# Reading a minibinder interface, edit by edit

The target, a DUF6455 family protein from Phyllobacteriaceae (possibly one domain of it): MGNLADRIGAKARNMSEMFEQCGVAPTALAMDRLGFTLAAAARSCMLCPAEKECRLWLDLQGSAGRADPPSFCPNAGRIHRARELAL

The starting binder, 82 residues long: MEELREFFKKMSKEEKKKLLGIIIILLGILDDKIEELEEELEEEESPEISKKFRILMMVHFFAVMAMYILMEIIAKDEAEEN

Computed backbone of the complex, before any changes:
């Protein structure tokens, strides 16, 4: 249970922490494909059913900050691509 | 952008979250319309359609920047709550 606003807030936090844990700057996604990449990432995260799994995964991460995204994350492909393009 | 950021910070936490949801929905609709116009331009060169396409691309980019700023503020709010 929970209202829509509570879910939006939790997912916004989770997405921000996921990018941080995986070493992806959100600004890199915002500039990629004239912003379409970040827009798609946000929609995918908002529609993601694995919010609890995501929160648990994030809580288990240390402070090292270059983890590979978990397979359940709808943004895993975007994260891998962004890290490759940072060359 | 500083003015937009200050505008968002004055909003209540509930208002910010609702606005974010609305922006994300609108961006999805805008993405679909932009794709439609792009397909039309592949079939026929039209100055009118080309102008609509460029305008929508600019609106899309601005909306994404607003979304990014709002998400950053909301994420910080959520991380700081007890």
């Amino acid at each position: 249970m929970g209202n829509l606003a509570d879910r939006i807030g939790a997912k916004a936090r989770n997405m921000s922490e996921m990018f941080e844990q995986c070493g992806v700057a959100p600004t890199a996604l915002a500039m990629d494909r004239l912003g379409f990449t970040l827009a798609a990432a946000a929609r995918s995260c908002m529609l993601c059913p694995a919010e609890k799994e995501c929160r648990l995964w994030l809580d288990l991460q240390g402070s090292a900050g270059r983890a590979d995204p978990p397979s359940f994350c709808p943004n895993a492909g975007r994260i891998h691509r962004a890290r490759e393009l940072a060359l | 952008m500083e003015e937009l950021r200050e505008f968002f910070k004055k909003m209540s936490k509930e208002e910010k979250k609702k606005l974010l949801g609305i922006i994300i929905i609108l961006l999805g609709i805008l993405d679909d319309k932009i794709e439609e116009l792009e397909e039309e331009l592949e079939e026929e060169e039209s100055p009118e359609i080309s102008k609509k396409f460029r305008i929508l691309m600019m609106v899309h980019f601005f909306a994404v920047m607003a979304m990014y700023i709002l998400m950053e503020i909301i994420a910080k709010d959520e991380a700081e709550e007890n």

The site is mostly helical. Binder helix 2 runs past target I8, F36, R43 and M46, while helix 3 covers a largely nonpolar stretch around target M15, P26, L38 and the L34–G35 loop, reaching to R13. All structures and binding outcomes here are computer predictions, not measurements.

Each design edits the incumbent, the best binder so far, and is compared with it. Residues belong to the binder unless marked as the target's.

## 1. What does E14→I do?

Predicted binding is essentially unchanged, so the starting design remains the incumbent. On helix 2, glutamate only grazes target N3 and A5. Isoleucine rests against target A5, without evident benefit.

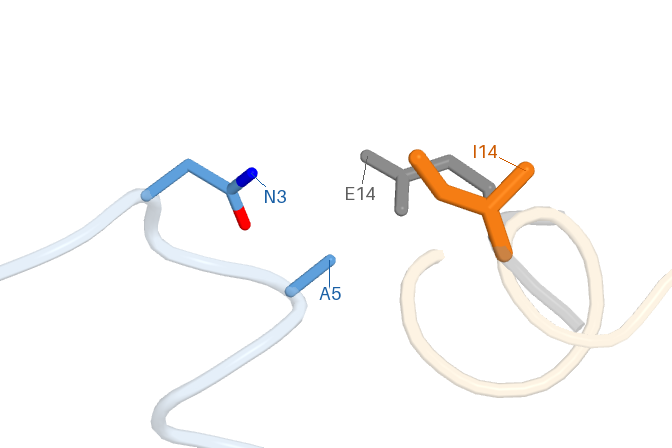
E14→I near target N3 and A5, with the old side chain gray, the new one orange and target residues blue. These views use one predicted model apiece and draw its polar contacts as dashes; the text follows the consensus of the predictions, so the two can differ.

## 2. How do G21→L, I34→T, M57→L and A75→E fare together?

The modelled interaction gets much weaker. L21 meets target I8, T34 and L57 keep target F36, L57 adds target L34, and E75 hydrogen-bonds to target S16. E78 trades packing against target G9 and R13 for a salt bridge to the latter. No single edit can be blamed.

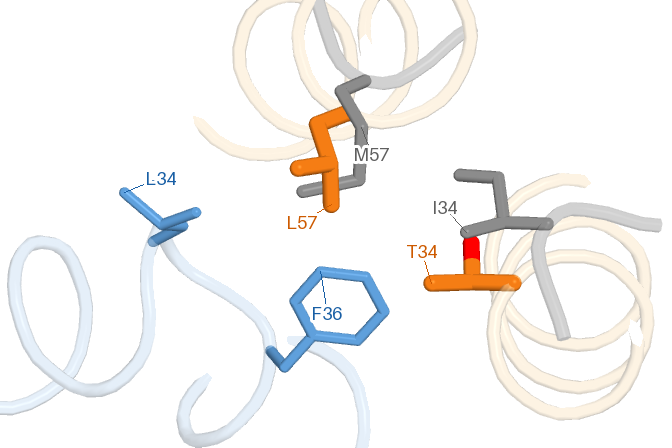
M57→L and I34→T beside target L34 and F36.

## 3. What follows from E78→D?

It is predicted to impair binding. Glutamate on helix 3 lies against target G9 and R13, whereas aspartate hardly reaches that arginine. The charge is unchanged, so length probably matters.

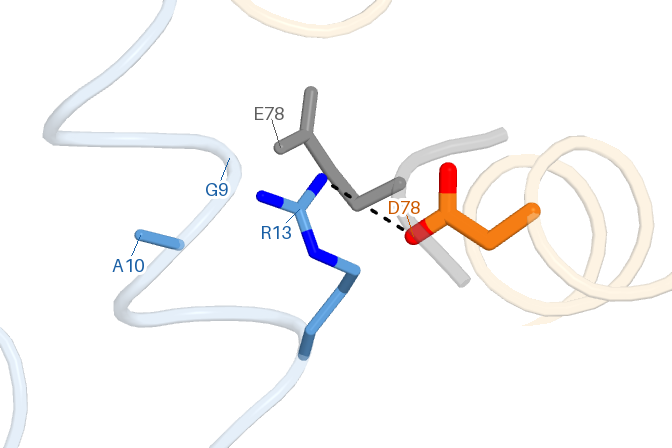
E78→D with target G9, A10 and R13.

## 4. What about K17→R, M57→P, M67→Y and Y68→R?

This design scores far below the incumbent and has no reliably predicted placement. The original residues touch target A5, G9, F36, L38 and others. Proline may disrupt helix 3, and arginine may suit the nonpolar surroundings of position 68 poorly, but neither is tested alone.

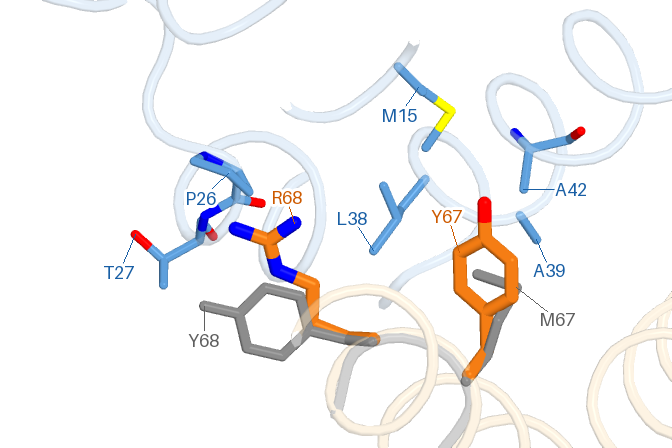
Y68→R and M67→Y laid onto the earlier pose, near target P26, T27, L38 and A42.

## 5. How does D31→E compare?

The modelled interaction gets stronger, and this design becomes the incumbent. Both acids touch target F36 and form a salt bridge with target R43; the longer one may do so more comfortably. Elsewhere, M71 and I74 gain target A12 and A79 gains target R13, while I24 loses target A42 and R43.

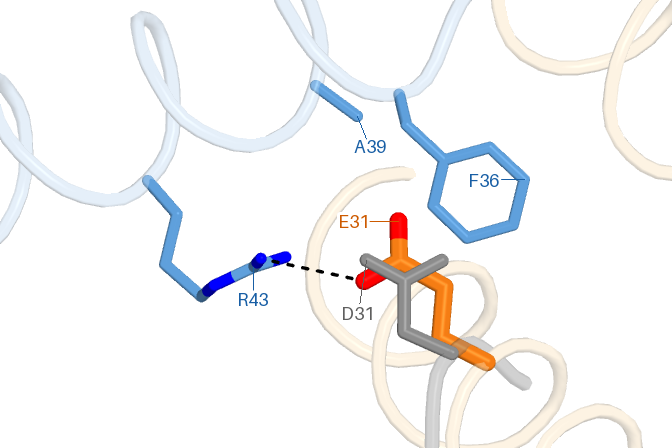
D31→E beside target F36 and R43.

## 6. What happens with M71→F?

The edit is expected to reduce affinity. The ring, on helix 3, keeps target A12 and M15 but exchanges target A42 for M46, and A79 loses target R13. It may fit awkwardly among its present neighbours.

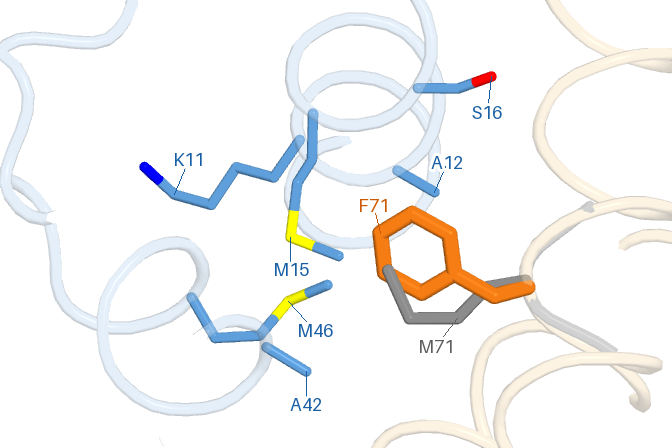
M71→F among target A12, M15, A42 and M46.

## 7. Where does E78→K lead?

Predicted binding falls sharply. Lysine still touches target R13 but loses target G9, and nearby I74 and A79 lose their contacts. Placing a positive charge beside arginine is a likely cause.

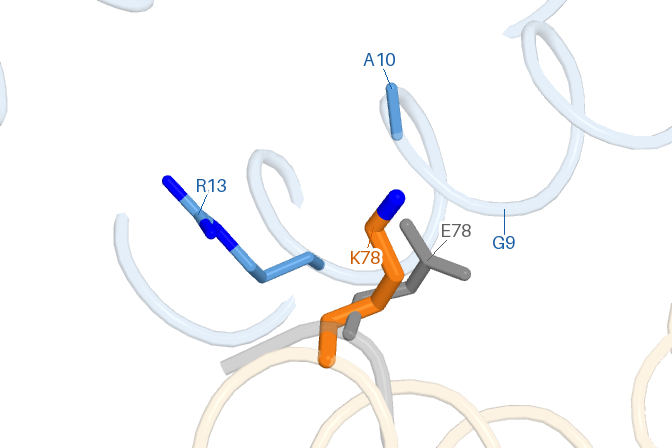
E78→K with target G9, A10 and R13.

## 8. What is the effect of Y68→L?

It is predicted to improve binding, and joins E31 in the incumbent. Leucine covers target P26, T27 and L38 just as tyrosine does, while I24 regains target A42 and R43 and M71 loses target A12. A smaller, purely nonpolar side chain may let the helices settle better.

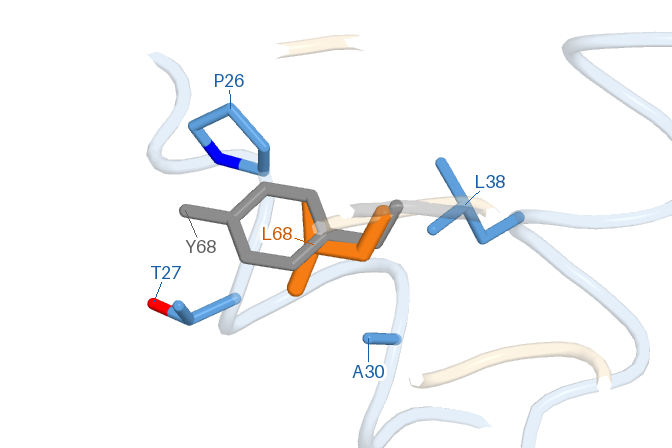
Y68→L against target P26, T27, A30 and L38.

## 9. How does A75→D fare?

The design scores below the incumbent. Alanine brushes target A12, R13 and S16; aspartate brushes only the last two, and E78 loses target G9. The added charge forms no salt bridge, so it may shed water without compensation.

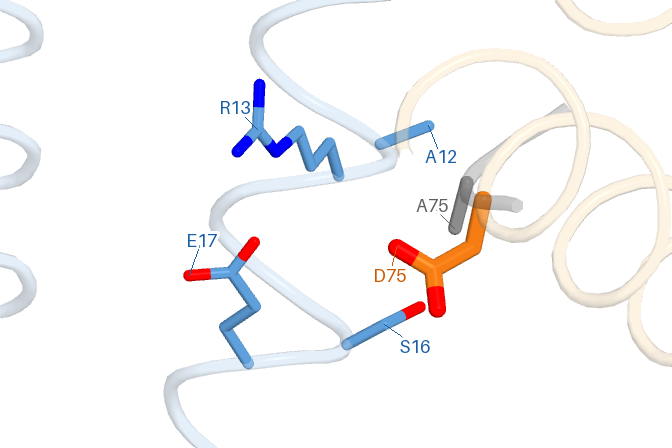
A75→D near target A12, R13, S16 and E17.

## 10. What do I34→Y, M65→F, M71→D and E78→D do together?

They are expected to reduce affinity greatly, and the binder's position becomes uncertain. Aspartate replaces a nonpolar partner of target M15, which is plausibly costly, and E78→D was already unfavorable alone. The individual contributions remain unknown.

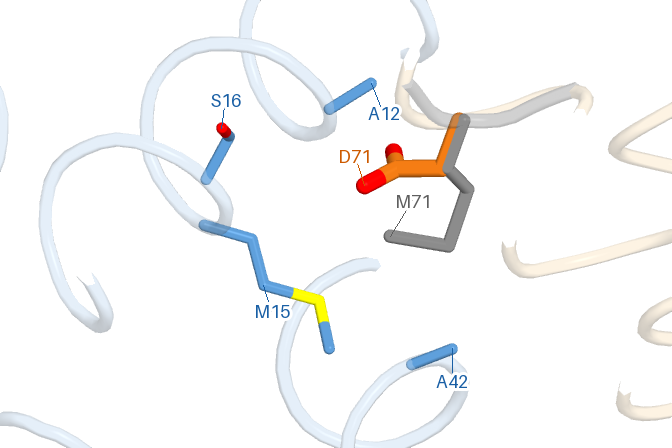
M71→D laid onto the earlier pose, near target A12, M15, S16 and A42.

## 11. What comes of L20→Y, I34→W, A75→S and E78→D?

The modelled interaction weakens greatly. Y20 extends from target I8 to A12 and M46, W34 keeps target F36, and S75 stays marginal. However, D78 misses target G9, M57 loses target F36 and F61 loses target L34. The combined result cannot tell us what Y20 contributes.

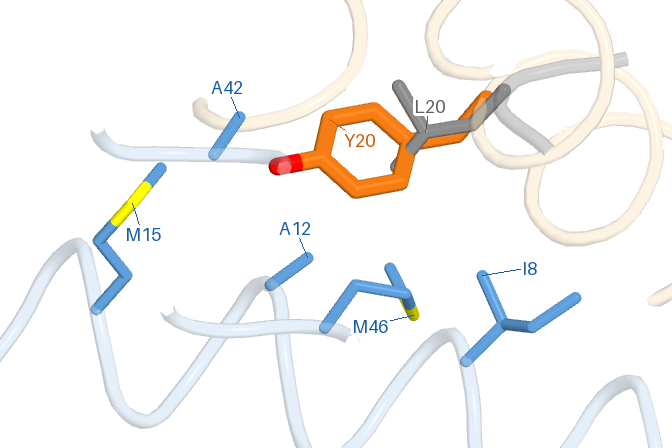
L20→Y among target I8, A12 and M46.

## 12. How do K17→I, E31→D, I34→Q and L68→W compare?

The design scores well below the incumbent, by a large margin, with no dependable binding pose. It reverses the favorable edit at 31, restores bulk at 68, and alters partners of target A5, G9 and F36. Any of these could contribute.

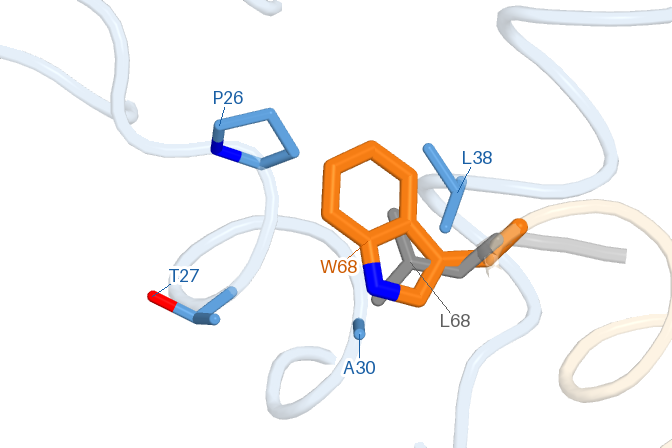
L68→W with target P26, T27, A30 and L38.

## 13. What does M67→F bring?

It is predicted to impair binding. The ring keeps target L38 and A42 and adds target M15, but I24 loses target A42 and R43. Extra bulk on helix 3 may displace helix 2 here.

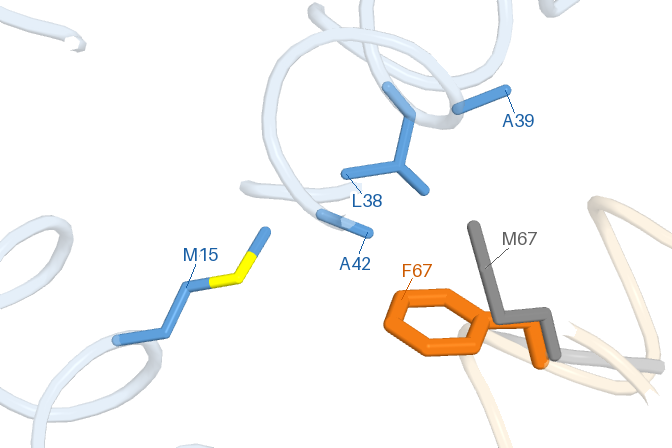
M67→F among target M15, L38, A39 and A42.

## 14. What follows from K17→Y?

Expected affinity drops steeply. Tyrosine touches target A5 and G9 as lysine does, yet I34 loses target F36 and E78 loses target G9. The ring may shift the binder, though the local contacts do not explain so large an effect.

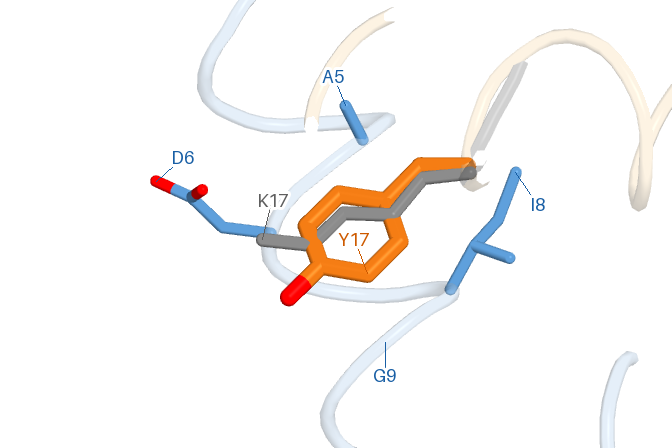
K17→Y near target A5, D6, I8 and G9.

## 15. What about E14→V?

It scores about level with the incumbent and is not kept. Glutamate skims target A5, and valine makes no lasting contact. Together with the isoleucine result, this suggests a tolerant position at the rim.

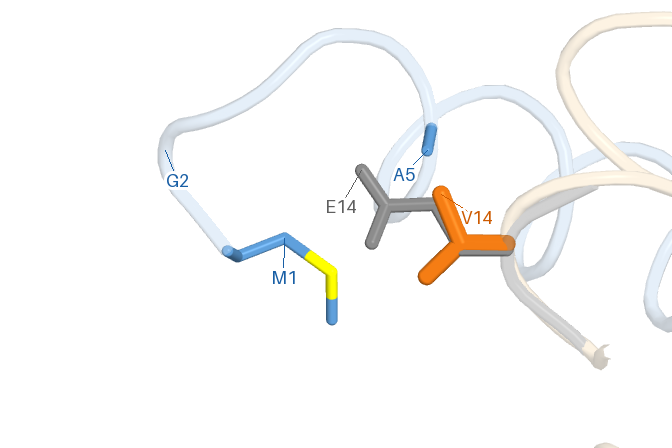
E14→V near target M1, G2 and A5.

## 16. What happens with L20→Y, L27→T, M67→L and M71→F?

The combination is expected to enhance affinity, and all four edits enter the incumbent. Y20 adds target A12 and M46 to its contact with target I8. T27 sits against target A39, which leucine only grazes, and hydrogen-bonds to target R43. L67 largely withdraws from the interface, while F71 spreads from target M15 to A12, S16, F19 and P26.

M71→F was unfavorable alone, so context seems to matter. Leucines at 67 and 68 may make room for the ring, but no edit can take sole credit.

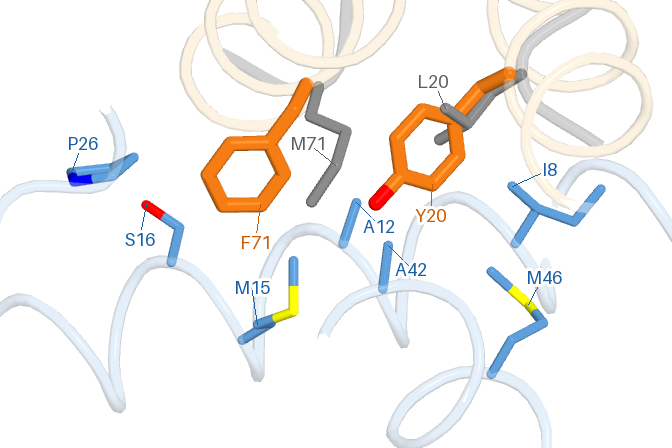
M71→F and L20→Y among target I8, A12, M15, S16, P26 and M46.

## 17. What is the effect of H60→L?

The modelled interaction becomes far weaker. Leucine still touches target F36, but along helix 3, F61, V64 and M65 lose target L34, L38 and A30 respectively. Histidine's flat, polar ring may help seat the helix beside the target's loop.

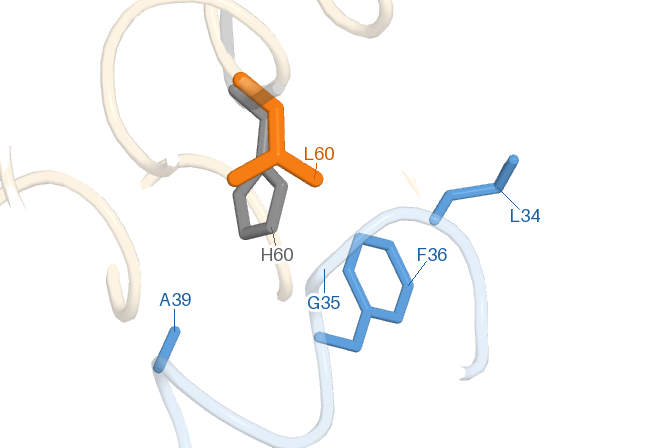
H60→L beside target L34, G35, F36 and A39.

## 18. How does A63→L fare?

Predicted binding stays about the same, and the incumbent stands. Neither side chain at this helix 3 position makes steady contact with the target, which probably explains the indifference.

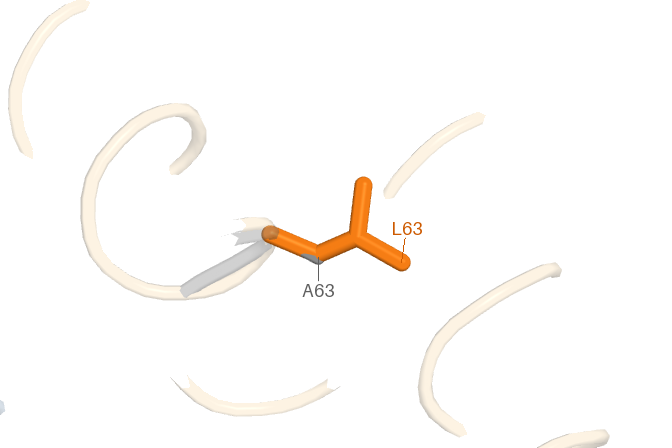
A63→L, with no target residue close enough to draw.

## What the target wants from a binder

Design 16 is the best overall, with a confidently modelled interface and predicted binding far stronger than at the start. It carries L20→Y, L27→T, D31→E, M67→L, Y68→L and M71→F.

Its sequence is: MEELREFFKKMSKEEKKKLYGIIIILTGILEDKIEELEEELEEEESPEISKKFRILMMVHFFAVMALLILFEIIAKDEAEEN

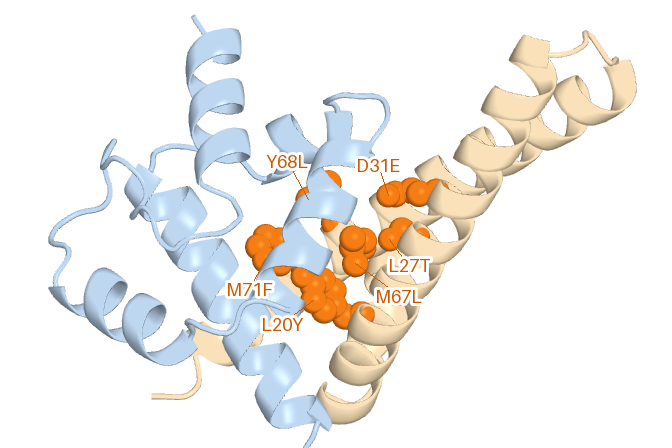
The final complex, with the target pale blue, the binder pale orange and side chains that differ from the start as orange spheres.

The predictions favor a nonpolar centre with well-placed polar partners. Glutamate suits both 31, beside target R43, and 78, beside target R13, better than aspartate does. Lysine is favored at 17, histidine at 60, and leucine over tyrosine at 68. Y20, T27, L67 and F71 are supported as a set, with the rings covering the target's surface around A12 and M15 and threonine bonding to target R43.

I24, I34, M57, F61, V64 and M65 supply further nonpolar packing, though none is tested alone. Positions 14 and 63 tolerate the edits tried. The predictions argue against a positive charge at 78, aspartate at 75, tyrosine at 17, leucine at 60, and phenylalanine introduced by itself at 67 or 71.